The binder covers a mixed surface on 2-amino-4-hydroxy-6-hydroxymethyldihydropteridine diphosphokinase from Synechococcales: one face of a helix and neighbouring loops that carry tryptophans and arginines. A 63-residue minibinder meets it with strands, loops and a helix of its own. All structures and all verdicts on binding here come from computation, not measurement.

Target sequence: MSTAIALGANLGDPIATLTAVRPRLAAAVRAWAGASRDDPGSSRHPPLRWSPLFRTAPVGGPPGQPPYVNAVLLTSLPPTADPMALLLALQRLEAAFDRRRQERWGPRSLDLDLLWCGGHRCESAALWLPHPRWQQRAFVLAPLAALMPEVVPPGAEKSVAELLAAVSGREDAEPAPERLAPRPGWPE

Starting binder: MILEIEPREEEEGEYEDFYVLITYRDKDGEEREFFARHRKYRDLGVDAEEVFAFLVEVFEASQ

Folding the sequences together gives this model.
């Protein structure tokens, strides 16, 4: 069973934003996974799998938005996973990056979305799992397809590759996400 | 210590954005601001008070 987190940014230098958050997100996920283990003294870390960066067209926002850069992080489900604790950690990171801009009430500089957390299901004000529309968004599906094209994730009935093909084949399809080359701070 | 909480909610397309701006005094006596936000799909119909309570929890976990 896996846990998936989507990353997105479009303001200022979005590649720099995602590069800056990557080590902090890794630490937060590892701390969360360690707190959820039966053996907290273990030095083993869960494997973290990072998709390539993708440049994507903005969807559903005000006109004139700059392009997004998106990625996905996959990790294993800890034995006693607490998705709410993970959401809290993600929200703390988003808040920290908003403070860097020193512009209150302004547009988001970083989006971190919990897509699924194993087989957990939740429909609360703070947390909705699996994420309600992840299967409909190319900016989520393309990064996932780079990591797990043949997998059928929690809450889905088709593989990631099949879902991506369906979204891409629509008459009103968004432009295809552009896979970016690896770079310092975001290797393969 | 929290001095003021200013909640705000805004609609944008298919989303509803929830924000808090918290004015607080830190342990050194300095007045500070904390800003956090949470986005939901509008058609989910979530309770705004519960989202604001969650954002206050984010503040407390950040201190």
């Amino acid at each position: 069973m896996s846990t998936a987190i989507a990353l997105g940014a479009n303001l200022g230098d979005p590649i720099a934003t995602l590069t800056a958050v990557r080590p902090r997100l890794a630490a937060a996920v590892r701390a969360w996974a360690g707190a959820s283990r039966d053996d907290p003294g273990s030095s083993r870390h869960p494997p973290l799998r990072w998709s390539p960066l993708f440049r994507t067209a903005p969807v559903g926002g005000p006109p004139g938005q700059p392009p997004y850069v998106n990625a996905v992080l996959l990790t294993s489900l800890p034995p006693t996973a607490d998705p709410m604790a993970l959401l809290l950690a993600l929200q703390r990171l988003e808040a920290a990056f908003d403070r860097r801009r020193q512009e209150r009430w302004g547009p988001r500089s970083l989006d971190l979305d919990l897509l699924w957390c194993g087989g957990h299901r939740c429909e609360s004000a703070a947390l909705w799992l699996p994420h309600p529309r992840w299967q409909q968004r190319a900016f989520v599906l393309a990064p996932l397809a780079a990591l797990m094209p043949e997998v059928v994730p929690p809450g889905a009935e088709k593989s990631v590759a099949e879902l991506l093909a369906a979204v891409s084949g629509r008459e009103d399809a968004e432009p295809a996400p552009e896979r970016l080359a690896p770079r310092p701070g975001w290797p393969e | 210590m929290i001095l003021e909480i200013e909640p705000r909610e805004e609609e944008e397309g298919e989303y509803e954005d929830f924000y808090v701006l918290i004015t607080y005094r830190d342990k050194d006596g300095e007045e500070r601001e904390f800003f956090a936000r949470h986005r939901k799909y509008r058609d989910l119909g979530v309770d705004a008070e519960e989202v604001f309570a969650f954002l206050v929890e984010v503040f407390e976990a950040s201190q």

Q: The first step is F54D/E57L, both in the binder's helix. Phe54 lies against the target's Met84, Leu87, Leu88, Gln91 and Ala126, while Glu57 grazes target Leu88. What happens?

A: The pair is expected to reduce affinity sharply, and the starting design stays the running best. No reliable bound arrangement emerges. A carboxylate on a largely nonpolar patch is a plausible cause, though Leu57 may contribute.

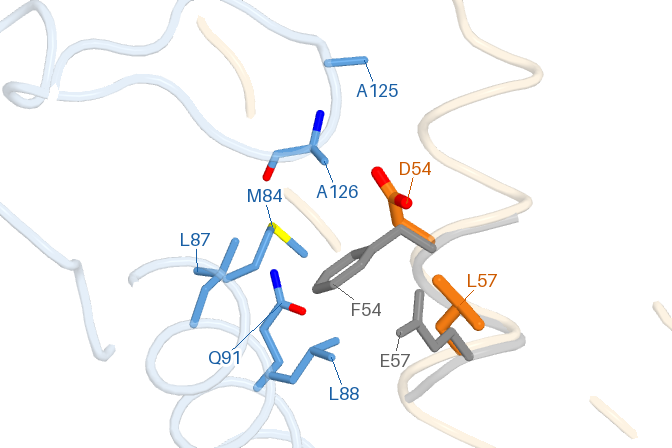
F54D/E57L near target Met84, Leu87, Leu88 and Gln91, with old side chains gray, new ones orange and target residues blue. Throughout, dashed lines are the polar contacts of just the one model drawn; some don't hold up in repeat predictions, and the text doesn't count them.

Q: Binder Glu14, in a loop, forms salt bridges with target Arg133 and Arg137. What does E14Q do?

A: Predicted affinity is about unchanged, and the mutation is not kept. Gln14 hardly reaches the arginines, but binder Tyr15 gains a hydrogen bond to target Arg137, which may compensate.

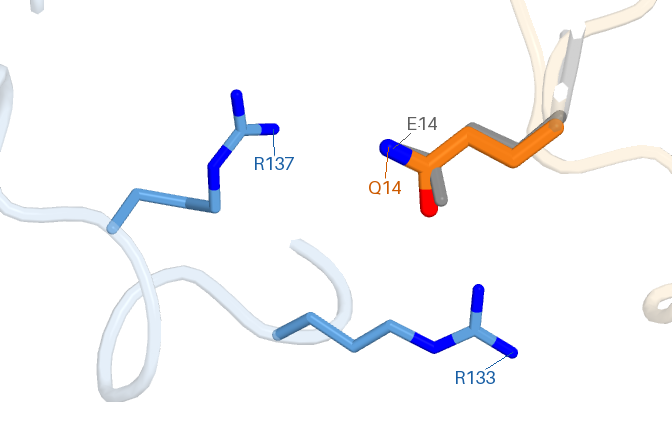
E14Q beside target Arg133 and Arg137.

Q: How does L44Q/F54D fare? The binder's loop residue Leu44 rests on target Trp128, and Phe54 covers the nonpolar patch.

A: It is expected to hurt badly and is dropped. Again the binder cannot be placed with confidence. Both steps containing Asp54 end this way, which casts suspicion on it, although neither tests it alone.

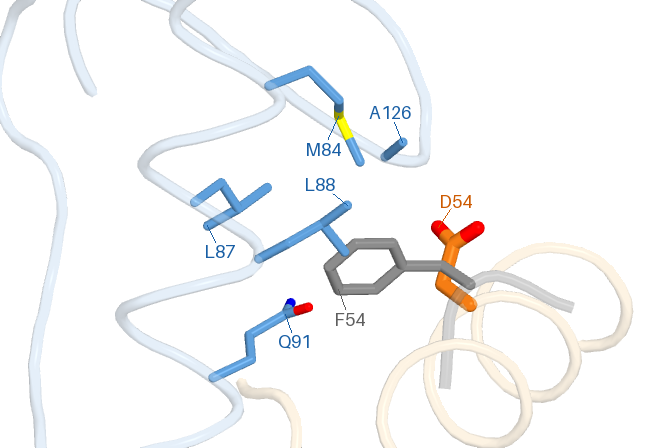
F54D among target Met84, Leu87, Leu88, Gln91 and Ala126.

Q: Lys40, in the binder's third strand, touches target Ala126 and hydrogen-bonds to its backbone. What comes of K40R?

A: This mutation is expected to enhance affinity and gives a new running best. Arg40 bonds to the backbone of target Ala125 instead, and binder Ala61 settles against target Arg92. The longer side chain may reach the loop's backbone at a better angle.

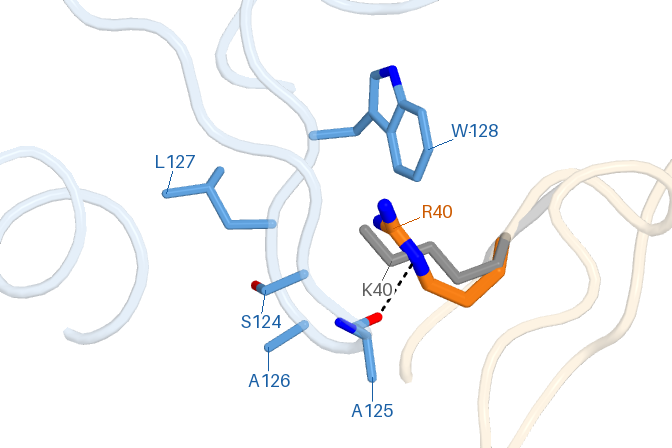
K40R along target Ser124 to Trp128.

Q: Y19V/Y24Q alters the binder's second strand, where Tyr19 leans on target Trp105 and Tyr24 has no lasting target contact. What is the effect?

A: A large drop in affinity is expected, so the running best stands. Val19 still meets Trp105, but binder Ala61 loses its packing on target Arg92, and binder Arg39 nears the like-charged target Arg108. Valine may cover the indole too poorly, or Tyr24 may support the binder's fold.

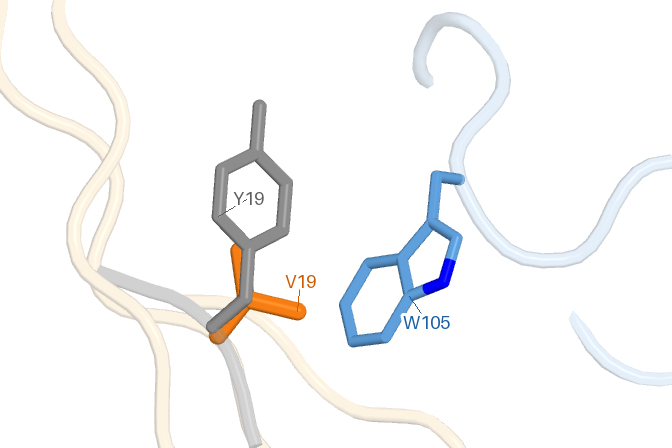
Y19V next to target Trp105.

Q: In the binder's strands, Arg8 lies on target Trp105 and Ala36 just brushes target Ala95 and Arg108. What about R8M/A36E?

A: These mutations are expected to hurt considerably and are discarded. Met8 keeps the Trp105 contact, though binder Leu21 loses its own. Glu36 pairs with Arg108 but also sits near target Glu94 and Asp98, so repulsion may outweigh the new salt bridge.

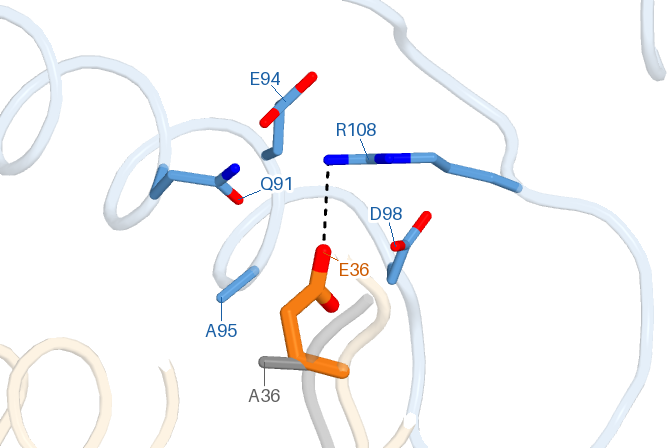
A36E with target Glu94, Ala95, Asp98 and Arg108.

Q: Next comes E9L/H38R. Binder Glu9 has no regular target partner, while His38, in the third strand, touches target Gln91 and Ala126, hydrogen-bonding to Gln91 and the Ala126 backbone. How does it go?

A: The pair is expected to help, and both mutations join the running best. Arg38 keeps the Ala126 backbone bond and trades Gln91 for packing on target Leu87. Leu9 stays out of contact. Arginine's ability to combine nonpolar packing with hydrogen bonding may explain the gain, but the credit cannot be divided.

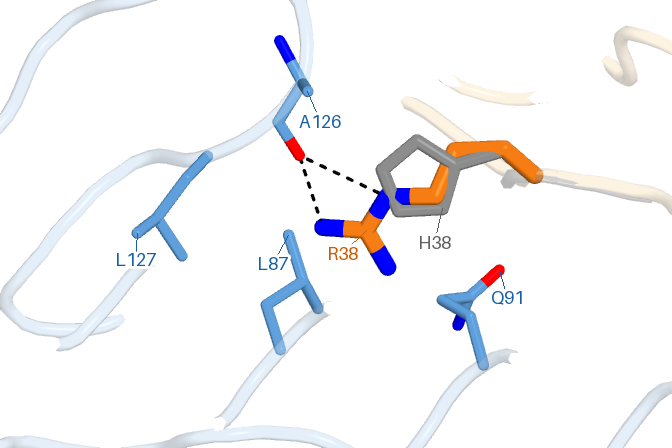
H38R near target Leu87, Gln91 and Ala126.

Q: L9E/F54Y restores the binder's glutamate at a position away from the target and adds a hydroxyl to Phe54, on the patch around target Leu87. What follows?

A: The step is expected to reduce affinity and is set aside. Tyr54 retains most of the patch but loses target Leu88, and Glu9 touches nothing steadily. The hydroxyl may fit this greasy site poorly, or losing Leu9 may matter.

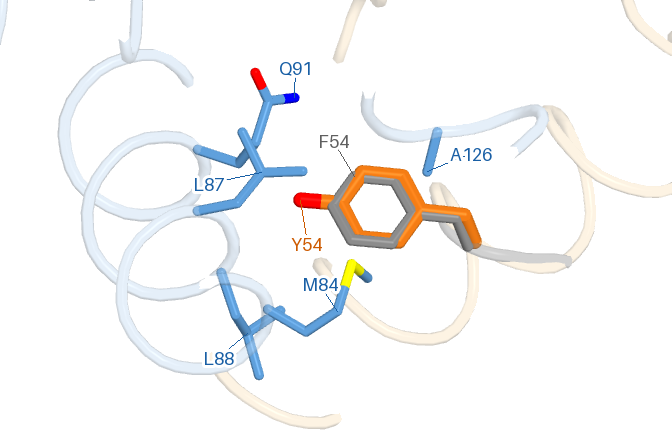
F54Y among target Met84, Leu87, Leu88, Gln91 and Ala126.

Q: Binder Asp17, in the second strand, has no persistent target contact, and Tyr41, in the third, lies across target His131, Pro132 and Arg133. How does D17R/Y41R compare?

A: It is expected to hurt greatly, and neither mutation is kept. Arg41 touches only Arg133, a like charge, Arg17 finds no partner, and binder Glu14 loses its bridge to target Arg137. Lost ring packing and extra positive charge near arginines are both likely costs.

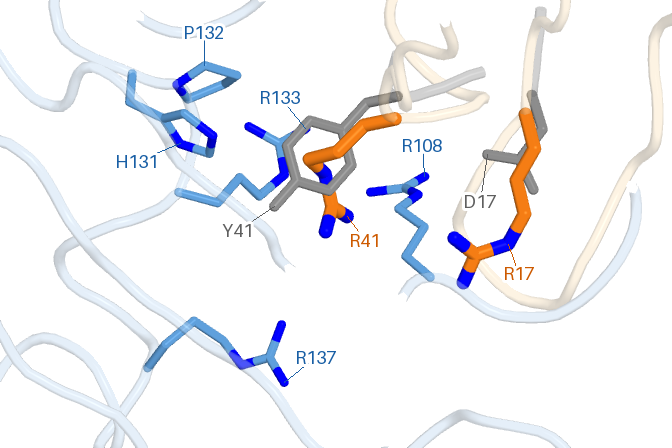
D17R/Y41R with target Arg108, His131, Pro132, Arg133 and Arg137.

Q: What does R38Q/V46M bring? Binder Arg38 links target Leu87 and the Ala126 backbone, and the binder's loop residue Val46 sits on target Ala125.

A: Much weaker binding is predicted, leaving the running best unchanged. Met46 spreads over target Ser124, Ala125 and Trp128, but Gln38 touches only target Gln91, and binder Tyr41 slips off target His131. The lost backbone bond may be costly, or methionine's bulk may shift the binder.

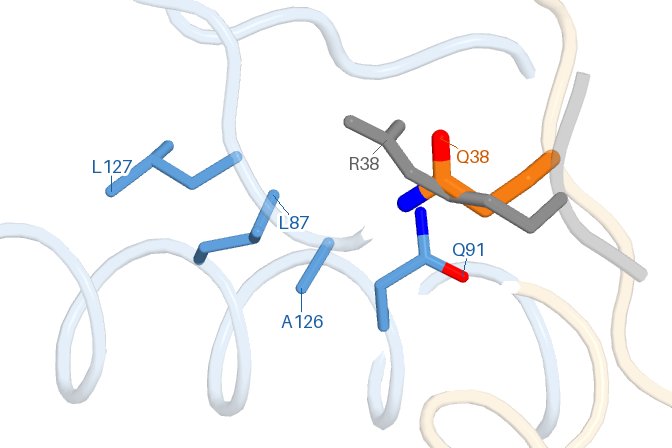
R38Q near target Leu87, Gln91 and Ala126.

Q: R38H/D47P swaps that same arginine for the original histidine and replaces binder Asp47, a loop residue at the fringe of target Ala125. What is the result?

A: This combination is expected to reduce affinity and is not adopted. His38 regains target Gln91 and keeps the Ala126 bond but lacks Leu87, while Pro47 remains peripheral. That fits a preference for Arg38, although proline could also strain the loop.

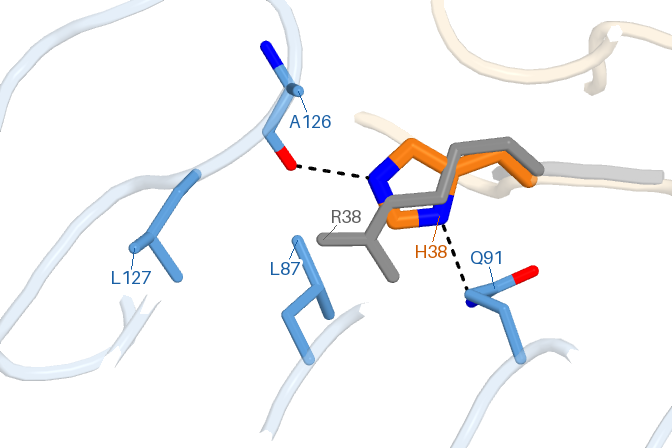
R38H near target Leu87, Gln91 and Ala126.

Q: Binder Tyr24 only skims target Arg99, and Leu55, in the binder's helix, only skims target Gln91. What happens with Y24F/L55R?

A: The pair is expected to hurt severely and is dropped, with no trustworthy model of the complex. Such light contacts do not explain this. Either residue may help hold the binder's own shape.

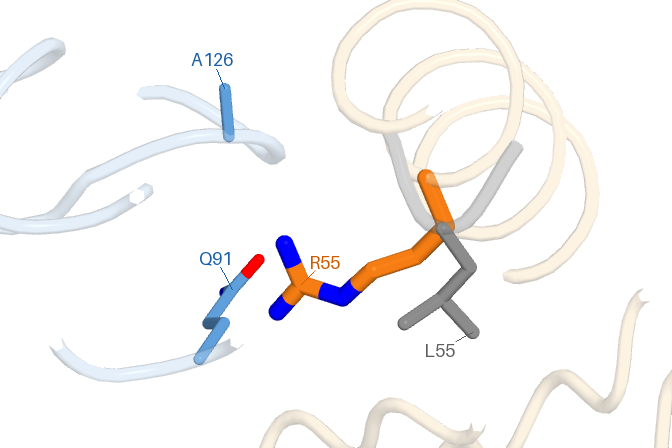
L55R beside target Gln91 and Ala126.

Q: How about R38Y/Y41A? In the running best, Arg38 engages target Leu87 and Ala126, and Tyr41 spans target His131 to Arg133.

A: Affinity is expected to fall steeply, so both mutations are left behind. Tyr38 keeps arginine's contacts and adds target Gln91. Ala41, however, loses His131, and binder Asp43 loses its salt bridge to Arg133. Removing the ring at 41 is the likelier cause, though it is not tested alone.

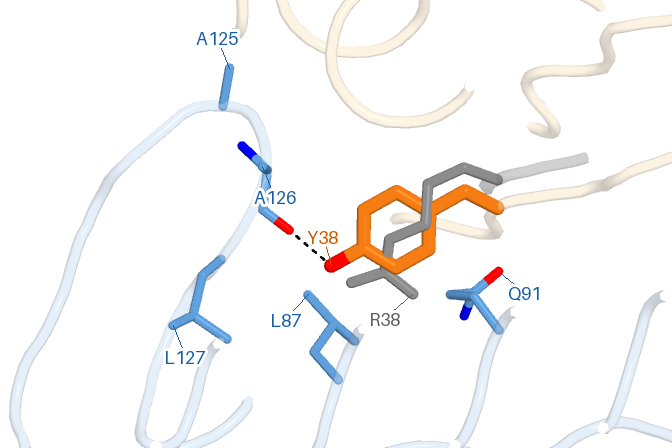
R38Y near target Leu87, Gln91, Ala125 and Ala126.

Q: Arg8, in the binder's first strand, rests against target Trp105. What does R8K do?

A: It is expected to leave affinity much the same, and Arg8 stays. Lys8 also lies on the indole, suggesting that either long, positive side chain serves.

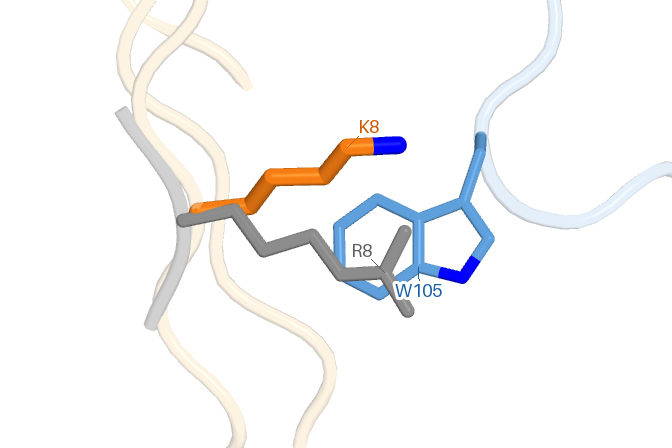
R8K next to target Trp105.

Q: Binder Glu14 now pairs with target Arg137, and Phe34, in the third strand, contacts Ala95 on the target's helix. What comes of E14K/F34A?

A: The step is expected to reduce affinity heavily and is rejected. The binder's placement becomes uncertain. Since neutral Gln14 is tolerated, a lost salt bridge alone seems insufficient; repulsion from lysine, the missing phenyl ring, or both may be responsible.

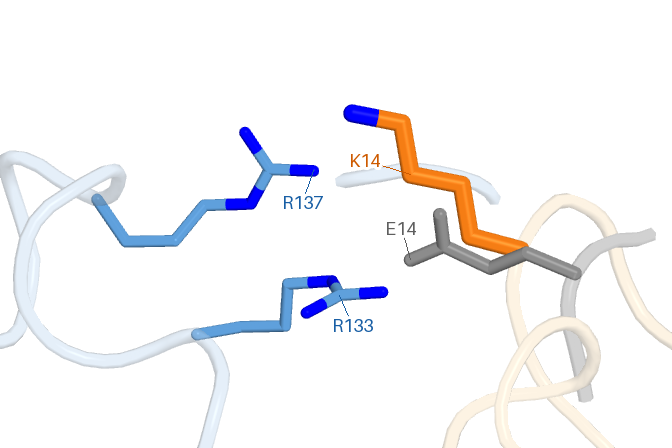
E14K beside target Arg133 and Arg137.

Q: Y19K/E33W replaces binder Tyr19, on target Trp105, and Glu33, which forms a salt bridge from the third strand to target Arg104. How does it fare?

A: It is expected to enhance affinity, and both mutations are carried forward. Lys19 stays on Trp105. Trp33 lies along target Gln102, Glu103 and Arg104, and its backbone hydrogen-bonds to target Arg99. Binder Glu14 and Tyr15 also reach target Gly60, and binder Arg39 pairs with target Asp111. Broad packing may be worth more than the old salt bridge, and lysine may suit the indole better than valine does, but neither mutation is isolated.

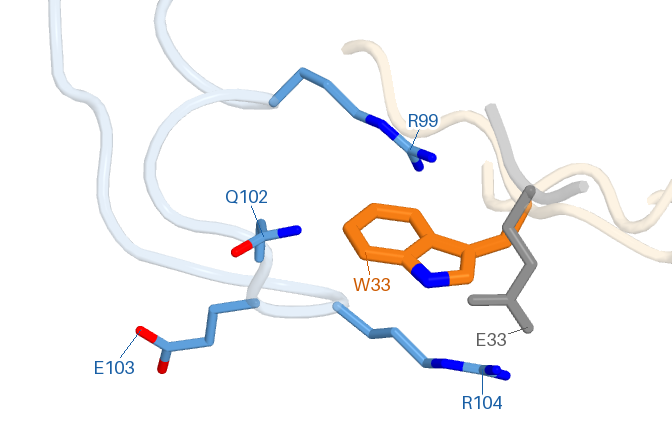
E33W against target Arg99, Gln102, Glu103 and Arg104.

The overall best design carries E9L/Y19K/E33W/H38R/K40R. It is predicted to bind far better than the starting design, with a confidently modelled interface.

Final binder: MILEIEPRLEEEGEYEDFKVLITYRDKDGEERWFFARRRRYRDLGVDAEEVFAFLVEVFEASQ

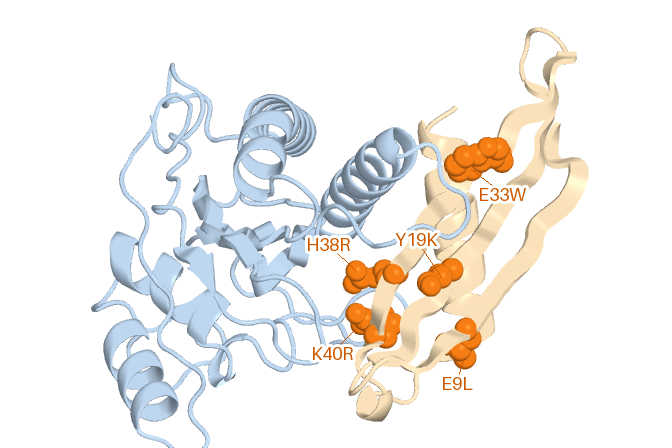
The final complex, with the target pale blue, the binder pale orange and side chains that differ from the start as orange spheres.

For this target, the predictions favor nonpolar cover for the helix, with binder Phe54 and Val58 around target Leu87 and Leu88, and binder Phe34 on target Ala95. They favor arginines at binder positions 38 and 40, hydrogen-bonding to the backbone of target Ala126 and Ala125, and a tyrosine at 41 across target His131 to Arg133. The target's loop around Arg104 and Trp105 appears to suit long or aromatic side chains, such as binder Arg8 or Lys8, Lys19 and Trp33. Only the benefit of Arg40 is shown in isolation.

The predictions argue against polar groups at binder position 54, positive charge at 14 or 41 facing target Arg133 and Arg137, an acid at 36 beside target Glu94 and Asp98, and small side chains at 19, 34 or 41. They also suggest care with binder Tyr24 and Leu55, despite their minimal target contact. All these cautions rest on paired mutations, so each remains an inference.